Editing a minibinder against a bacterial acyltransferase

The target is a bacterial acyltransferase, or possibly one domain of it.

Target sequence: THGIYYQANGRLSIGKGTYIAPNVGLITENHDVSEPNKRAGAKDVIIGEKCWIGMNSVILPGVTLGDHTVVGAGAIVTKSFLEGYCVIAGNPAKKIKEIEK

Starting binder sequence: SPPYANARFVVEIPVDQPMVLRLRDERVPIDVAVHPEGGNRVTVVASDGQRRVVRAGERIRIILDKDLTLRVEPIHN

Computed backbone of the complex, before any changes:
Amino acid sequence: THGIYYQANGRLSIGKGTYIAPNVGLITENHDVSEPNKRAGAKDVIIGEKCWIGMNSVILPGVTLGDHTVVGAGAIVTKSFLEGYCVIAGNPAKKIKEIEK
Amino acid sequence: SPPYANARFVVEIPVDQPMVLRLRDERVPIDVAVHPEGGNRVTVVASDGQRRVVRAGERIRIILDKDLTLRVEPIHN
């Protein structure tokens, strides 16, 4: 059984066949930096089909990952990777490899 | 699609693996455990004791309304 940390008022959508490893954070809203008790506005997180989301990674508000995206363990994903078919890793996450279709 | 005007959380997930969703709101944290049972049966249990059983083969939508009522719908695609 996997624990997924999901924060707040945005919509979360995860496609079929996608594997979510333990301790993944899926964040759809942050607090307002200038007023920490105030929400900064919700943004959806959308993860496509047949992705692999590595252990201890965090996906930030508004990120969309295309199908067949591999997120390296411990990655902090701050922007979308709409085309999919890639390995992304690091903090901030960057494409490190293409996956052949 | 059903209306979600009164929803606090709307989450769409696959049912091909067990999953625990730790839903966090400044007011009340709630965990939701998703248990695929085989035969397209899925049990969803909230940490406040709410339980739903639905028939779904691929994905479900989990809705937690503002009064914390749990709803679960199959997604047909």

All structures and effects on binding described here are estimates from computation, not measured results.

The first variant makes the edits E12->F and L23->A in the starting design, our initial template. Binder E12, in the first strand, forms a salt bridge with target R11 and hydrogen-bonds to target S13, while its backbone pairs with target L12 and I14. Binder L23, in the second strand, rests against target Y6. Set against the template, this variant is predicted to be a much weaker binder. No reliable pose emerges. Losing the charge pair or shrinking the leucine could each be responsible.

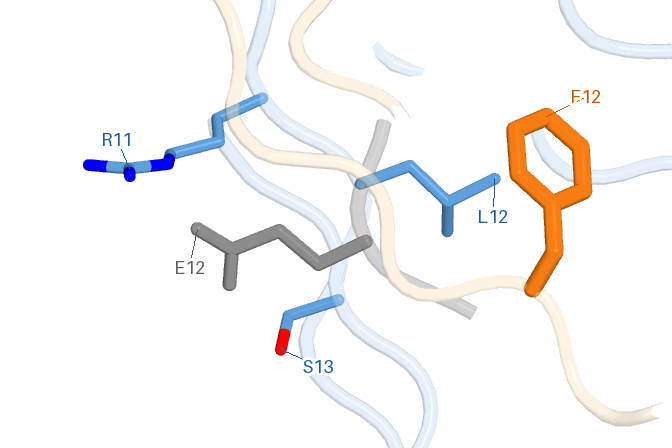
E12->F overlaid on the template's pose near target R11, L12 and S13, with the old side chain gray, the new one orange and target residues blue. Throughout, dashed lines are the polar contacts of just the one model drawn; the description keeps to bonds found in a majority of the models.

Next comes Q17->F, in a binder loop where the glutamine hydrogen-bonds to the backbone of target T18. After this edit, the binder is expected to bind as before. The ring lies against target H2, Y19 and I20, perhaps just repaying the lost hydrogen bond. The template is kept.

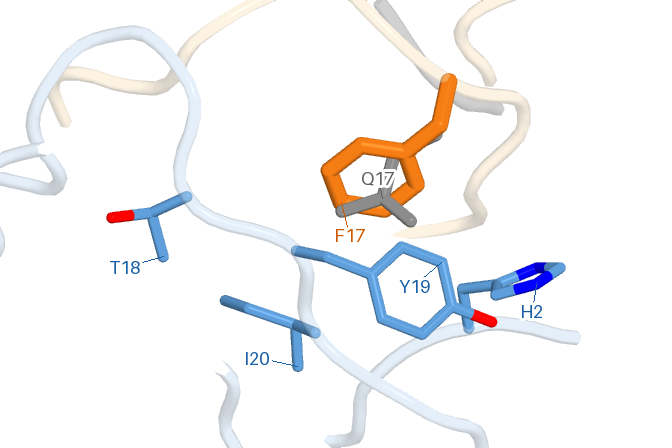
Q17->F with target H2, T18, Y19 and I20.

V11->I and E12->Y alter neighbors in the first strand. Binder V11 touches target Y6 and L12, and binder E12 pairs with target R11. Predicted affinity following these edits turns out lower. The isoleucine touches target Y5 and L12. The tyrosine keeps the backbone pairing but gives up the salt bridge and the hydrogen bond to target S13, and binder R59 loses its bond to target I14. These polar losses plausibly outweigh the added bulk.

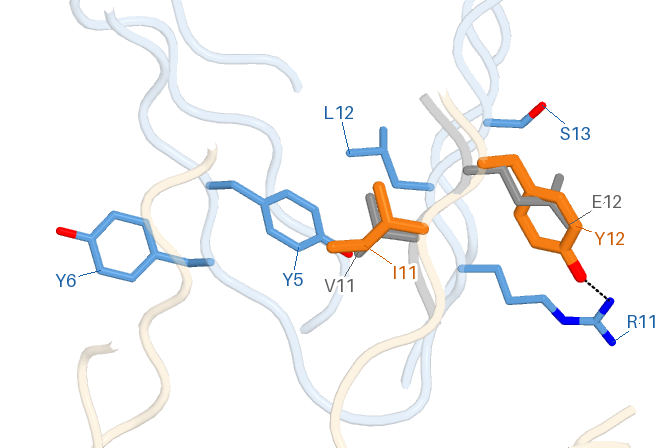
E12->Y and V11->I with target Y5, Y6, R11, L12 and S13.

E12->W is combined with D16->Y, replacing the partner of target R11 and a loop aspartate that hydrogen-bonds to the backbone of target G17. Placed in the template, the pair shifts predicted binding very unfavorably. The model cannot place the binder with confidence. Large rings probably substitute poorly for short, polar side chains here, although the edits cannot be judged separately.

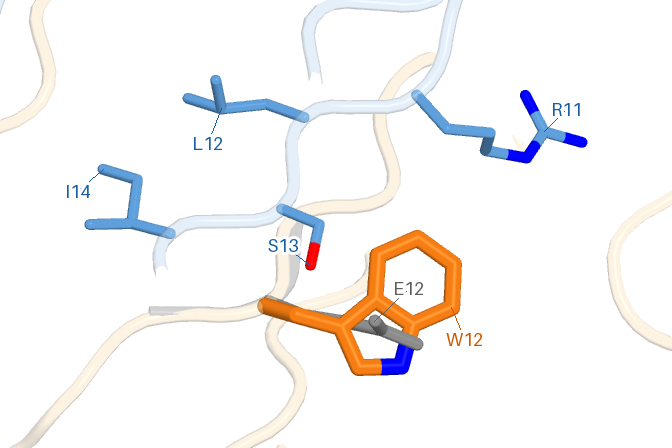
E12->W with target R11, L12, S13 and I14.

The next edits are R22->T and R59->H. Binder R22 pairs through its backbone with target I4 and Y6. Binder R59, in the sixth strand, hydrogen-bonds to target S13 and the I14 backbone and touches target G15. Basically, these edits push predicted binding far downward. With no dependable pose, one guess is that histidine lacks the reach of arginine.

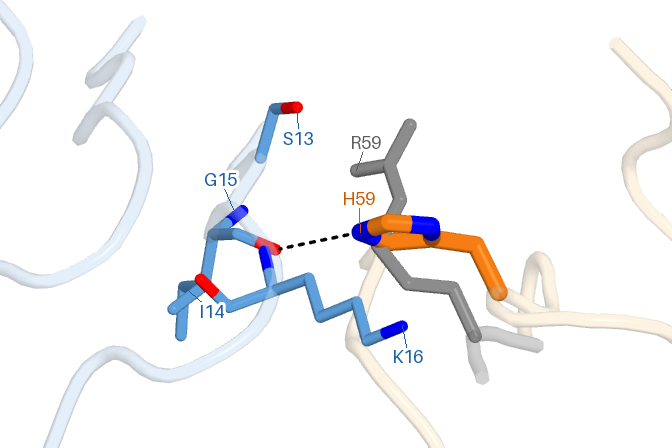
R59->H with target S13, I14, G15 and K16.

L21->F and L23->V change second-strand leucines that contact target I4 and Y6, respectively. One would expect this variant to bind more weakly than the template. The phenylalanine reaches target L12 as well as I4, the valine still touches target Y6, and binder R59 now meets target K16. The contacts do not explain the decline.

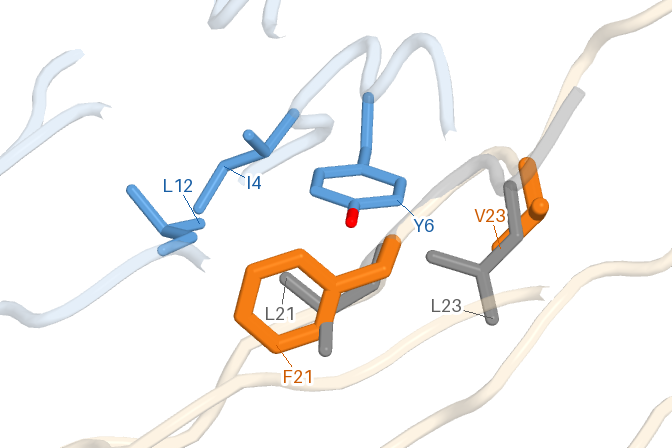
L21->F and L23->V with target I4, Y6 and L12.

F9->I and E26->A follow. Binder F9, in the first strand, leans on target Y6, while loop residue E26 has no lasting target contact. The variant is predicted to be an equivalent binder to the template. The isoleucine touches target Y6 and A8, and the alanine makes no steady contact, suggesting that position 9 can manage with a nonaromatic hydrophobic group. Neither edit is retained.

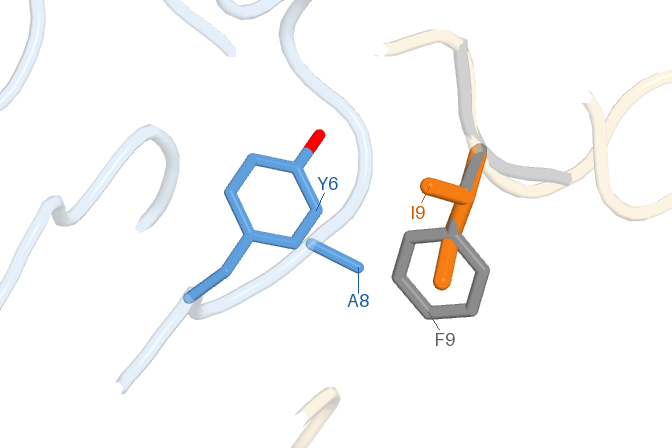
F9->I with target Y6 and A8.

R22->P changes the residue whose backbone pairs with target I4 and Y6. After this edit, the binder is predicted to bind far more loosely. No convincing complex forms in the model. Proline has no backbone amide hydrogen to donate and tends to distort strands, so it probably interrupts the pairing.

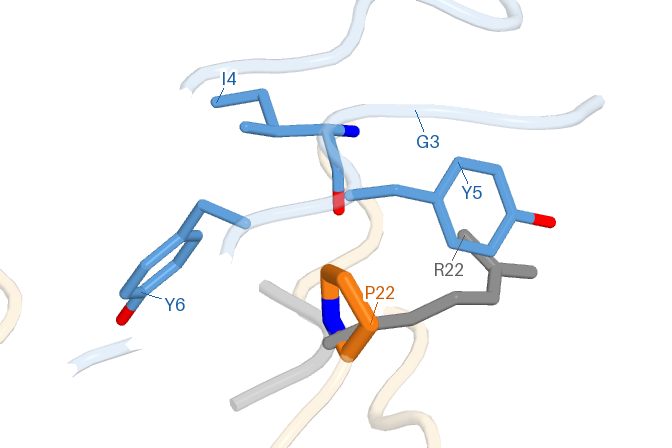
R22->P with target G3, I4, Y5 and Y6.

E12->Q, made alone, neutralizes the side chain that meets target R11 and S13. Computed affinity following this edit turns out much lower, and the pose becomes uncertain. Glutamine is nearly the same size as glutamate and can still hydrogen-bond, so the negative charge is probably what matters. That fits the declines seen with aromatic residues at this position.

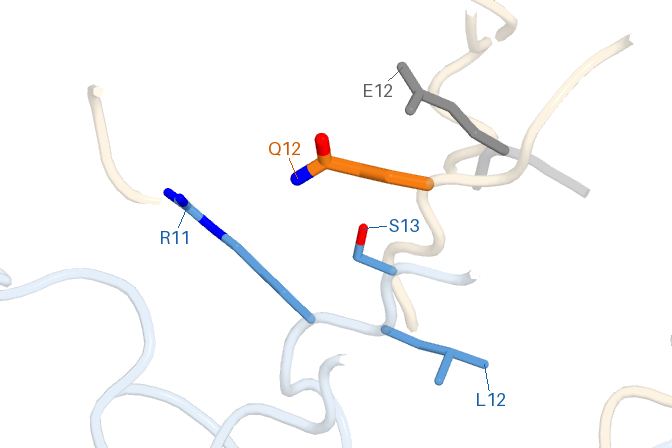
E12->Q with target R11, L12 and S13.

E26->Y returns to the loop glutamate without a steady target partner. Placed in the template, it shifts modelled binding sharply for the worse, leaving no trustworthy pose. The contacts offer no explanation. Since alanine was tolerated here alongside F9->I, the bulky ring is a likelier cause than the lost charge.

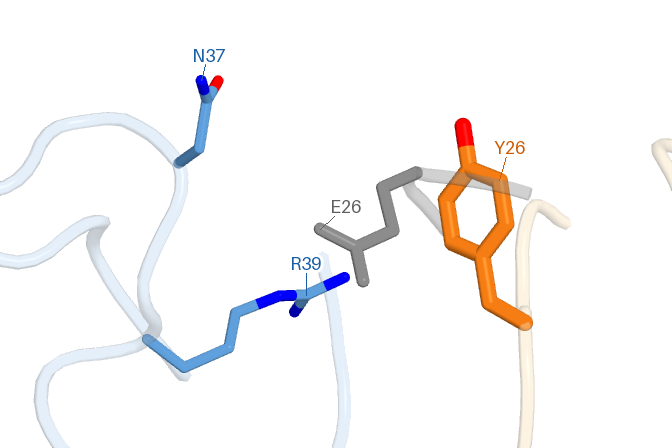
E26->Y overlaid on the template's pose near target N37 and R39.

V20->D puts a charge in the second strand, where the valine touches target T1 and pairs through its backbone with target H2 and I4. Basically, this edit pushes predicted binding upward. The aspartate hydrogen-bonds to target H2, and its backbone now pairs with target T1. Binder F9 gains contact with target Y5 and Q7, and binder V11 with target Y5. A polar partner for the histidine may favor this slightly slipped strand alignment. The variant becomes the template.

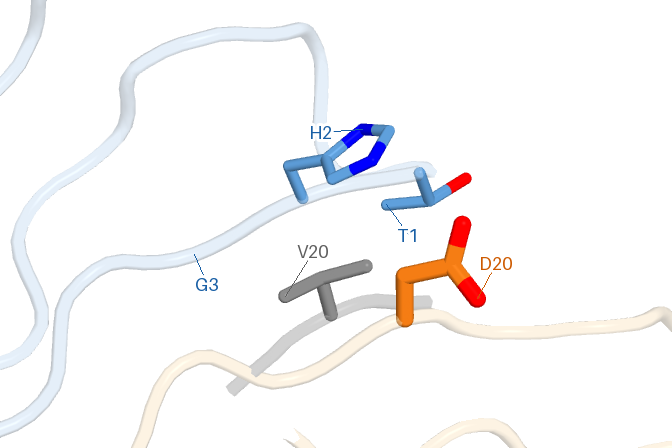
V20->D with target T1, H2 and G3.

P18->L and R59->V are tried together. Binder P18, in a loop, only grazes target T1, while binder R59 hydrogen-bonds to target S13 and the I14 backbone. One would expect this variant to bind far more weakly than the template. Its placement is unresolved. Valine cannot supply the arginine's side-chain hydrogen bonds, and removing proline may also loosen the loop.

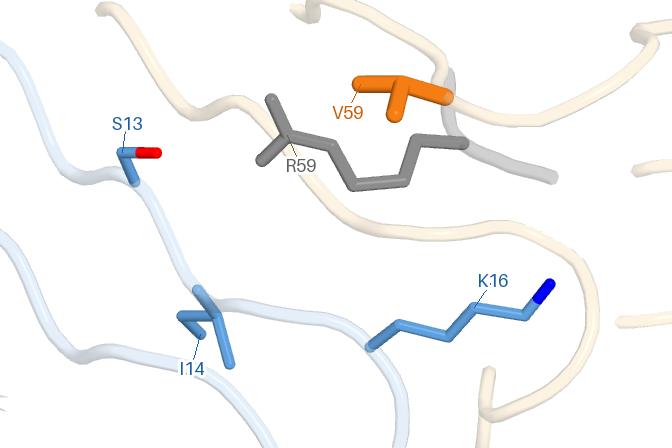
R59->V with target S13, I14 and K16.

R22->M accompanies R59->N. In this template, binder R22 pairs with the backbone of target G3 and Y5 and touches target I4, while binder R59 bonds to target S13 and I14. Set against the template, the variant is a far weaker binder in the prediction. It has no well-defined pose. Asparagine is polar but may be too short to replace the arginine, and the methionine's share is unknown.

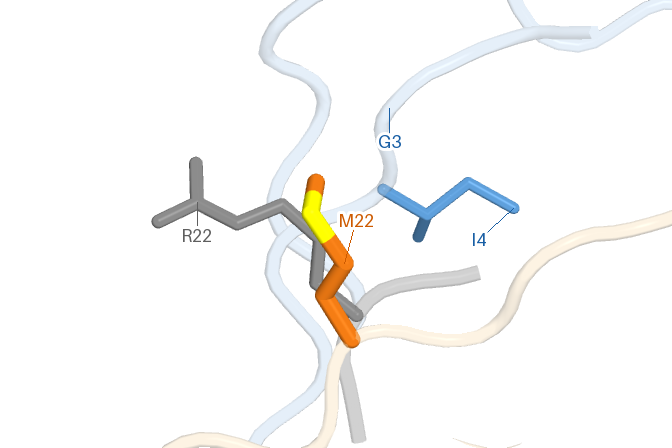
R22->M with target G3 and I4.

R22->T now comes with N77->D. Binder R22 lies along target G3, I4 and Y5, and N77, at the binder's C-terminus, has no steady target contact. After these edits, the binder is predicted to bind more tightly. The pose shifts: binder T22 pairs with the backbone of target H2 and I4, while D77 still has no stable partner. Binder D16, Q17 and M19 gain packing against target K16, G17 and Y19, respectively, while binder F9, I13 and P14 lose contact with target Q7, I14 and G15.

Threonine favors strands and may suit the new alignment, but neither edit is tested alone. Its earlier poor showing may reflect the accompanying R59->H or the absence of D20. Both edits enter the template.

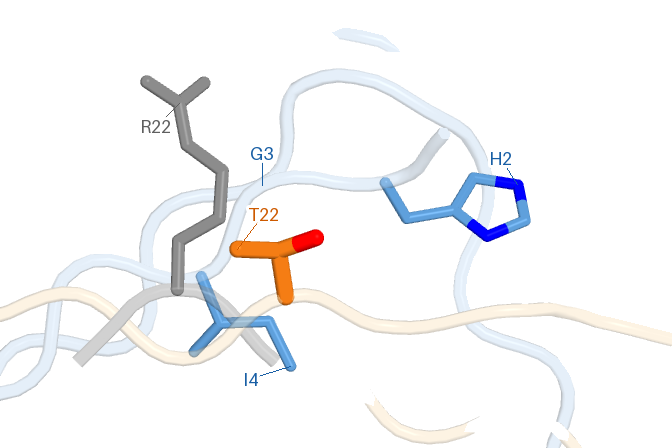
R22->T with target H2, G3 and I4.

V53->E changes a fifth-strand residue with no persistent target contact. Predicted affinity following the edit turns out far lower, with no credible pose. Interface contacts cannot account for this. Replacing a strand-favoring valine with a charged residue may disturb the binder's own fold.

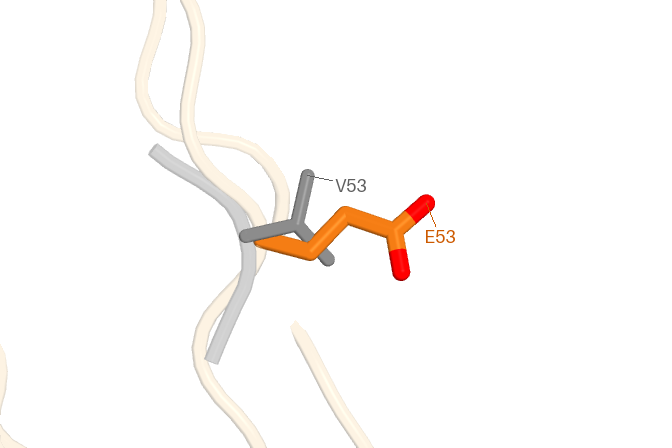
V53->E overlaid on the template's pose, with no target residue close enough to draw.

E12->Q is paired with I13->P. Binder E12 still holds target R11 and S13, and binder I13 just brushes target I14. Placed in the template, these edits shift computed binding very unfavorably. The binder finds no settled position. E12->Q was already damaging alone in the starting design, and proline may further disrupt the first strand.

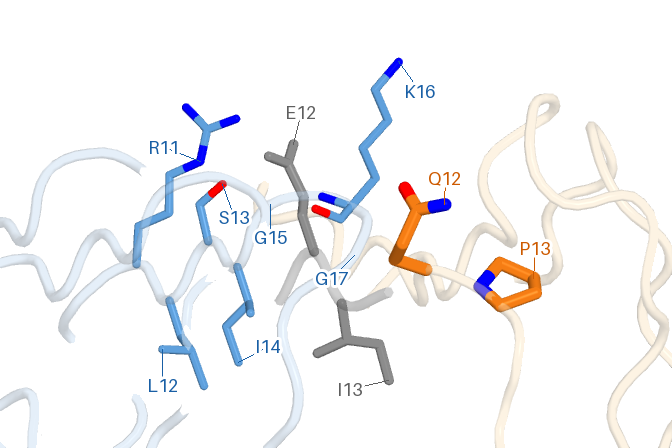
E12->Q and I13->P overlaid on the template's pose beside target R11 through G17.

G57->D alters a loop glycine that makes no steady contact with the target. Basically, it leaves predicted binding where it was. The aspartate finds no partner either. Binder I13 and P14 regain target I14 and G15, and binder Q17 bonds to the target T18 backbone, but the packing recently gained by binder D16, Q17 and M19 disappears. These changes seem to cancel, and the edit is not kept.

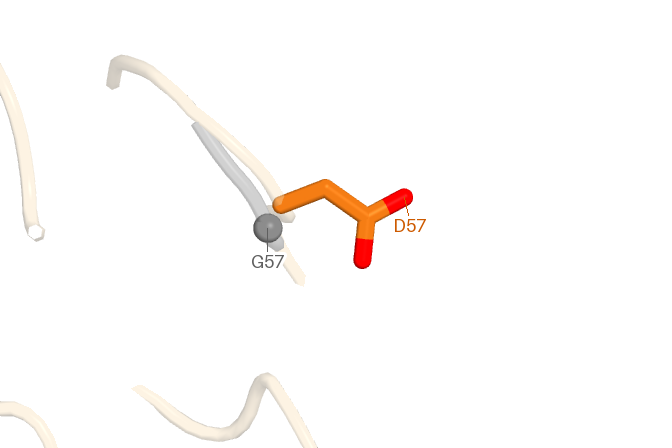
G57->D with the template overlaid on the variant's pose and no target residue close enough to draw.

I13->S and D16->Y come next. Binder I13 makes only slight contact with target I14, while binder D16 touches target K16 and hydrogen-bonds to the target G17 backbone. One would expect this variant to bind much more weakly than the template. No pose is predicted with confidence. Both variants containing D16->Y fare badly, hinting that the aspartate matters, though each includes another edit.

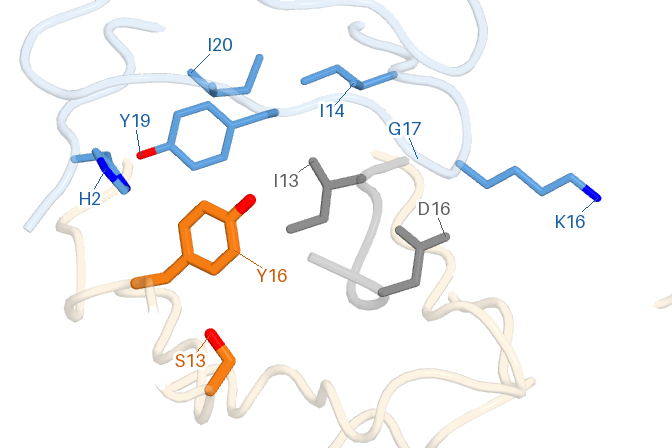
D16->Y and I13->S overlaid on the template's pose near target H2, I14, K16, G17, Y19 and I20.

L21->M is combined with R59->M. Binder L21 nestles against target H2, I4 and I20, and binder R59 bonds to target S13 and I14 while touching G15 and K16. Compared with the template, this variant is modelled as a much weaker binder. Binder M21 keeps only target I4, and binder M59 merely skims target I14 and K16. Binder T22 loses its pairing with target H2, and loop contacts rearrange. Poorer packing and lost hydrogen bonds probably both contribute.

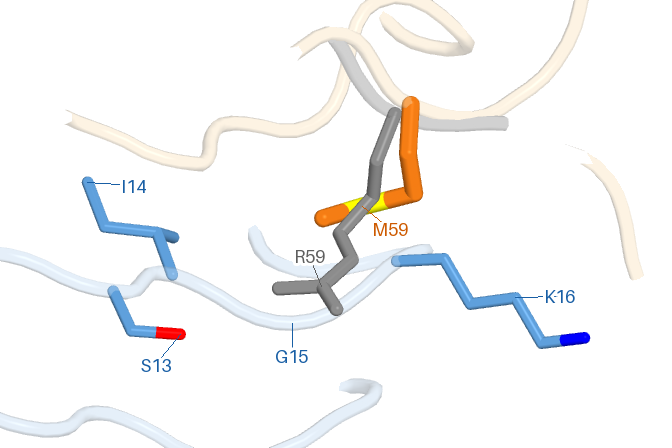
R59->M with target S13, I14, G15 and K16.

The best design overall carries V20->D, R22->T and N77->D. It is predicted to bind far better than the starting design, with a confidently modelled interface.

Final binder sequence: SPPYANARFVVEIPVDQPMDLTLRDERVPIDVAVHPEGGNRVTVVASDGQRRVVRAGERIRIILDKDLTLRVEPIHD

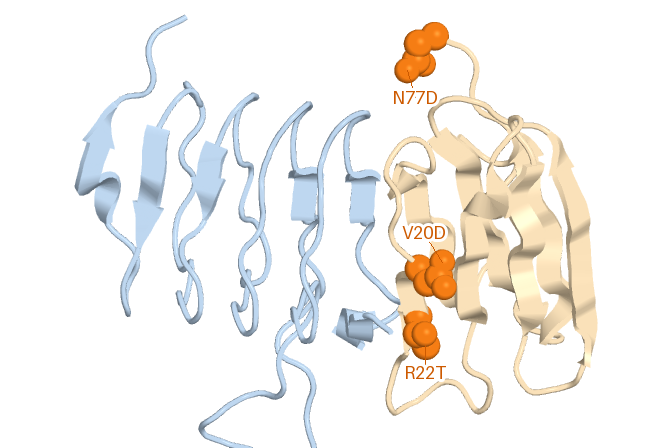
The final complex, with the target pale blue, the binder pale orange and side chains that differ from the start as orange spheres.

For this target, the predictions favor a binder that pairs backbone to backbone with two strands: binder E12 with target L12 and I14, and binder D20, T22 and R24 with target H2, I4 and Y6. Hydrophobic side chains fill in around that pairing, with binder F9 and V11 on target Y6, binder L21 and L23 on target I4, and binder M19 and L21 on target I20. Binder loop residues D25 and R27 add hydrogen bonds around target Q7, though neither was edited.

The clearest side-chain preference is a negative charge at binder position 12, facing target R11. Aspartate is favored over valine at position 20, beside target H2, and threonine suits position 22 in the company of D20 and D77. Arginine at 59, reaching target S13 and I14, and aspartate at 16, beside target G17, look worth keeping, although both were only replaced together with other edits. Positions 9, 17 and 57 appear to allow some variation.

The predictions argue against proline in the pairing strands, neutralizing E12, and trading polar anchors for bulky rings. They also advise care away from the interface, since tyrosine at binder position 26 and glutamate at 53 are strongly disfavored even though the residues they replace make no steady contact with the target.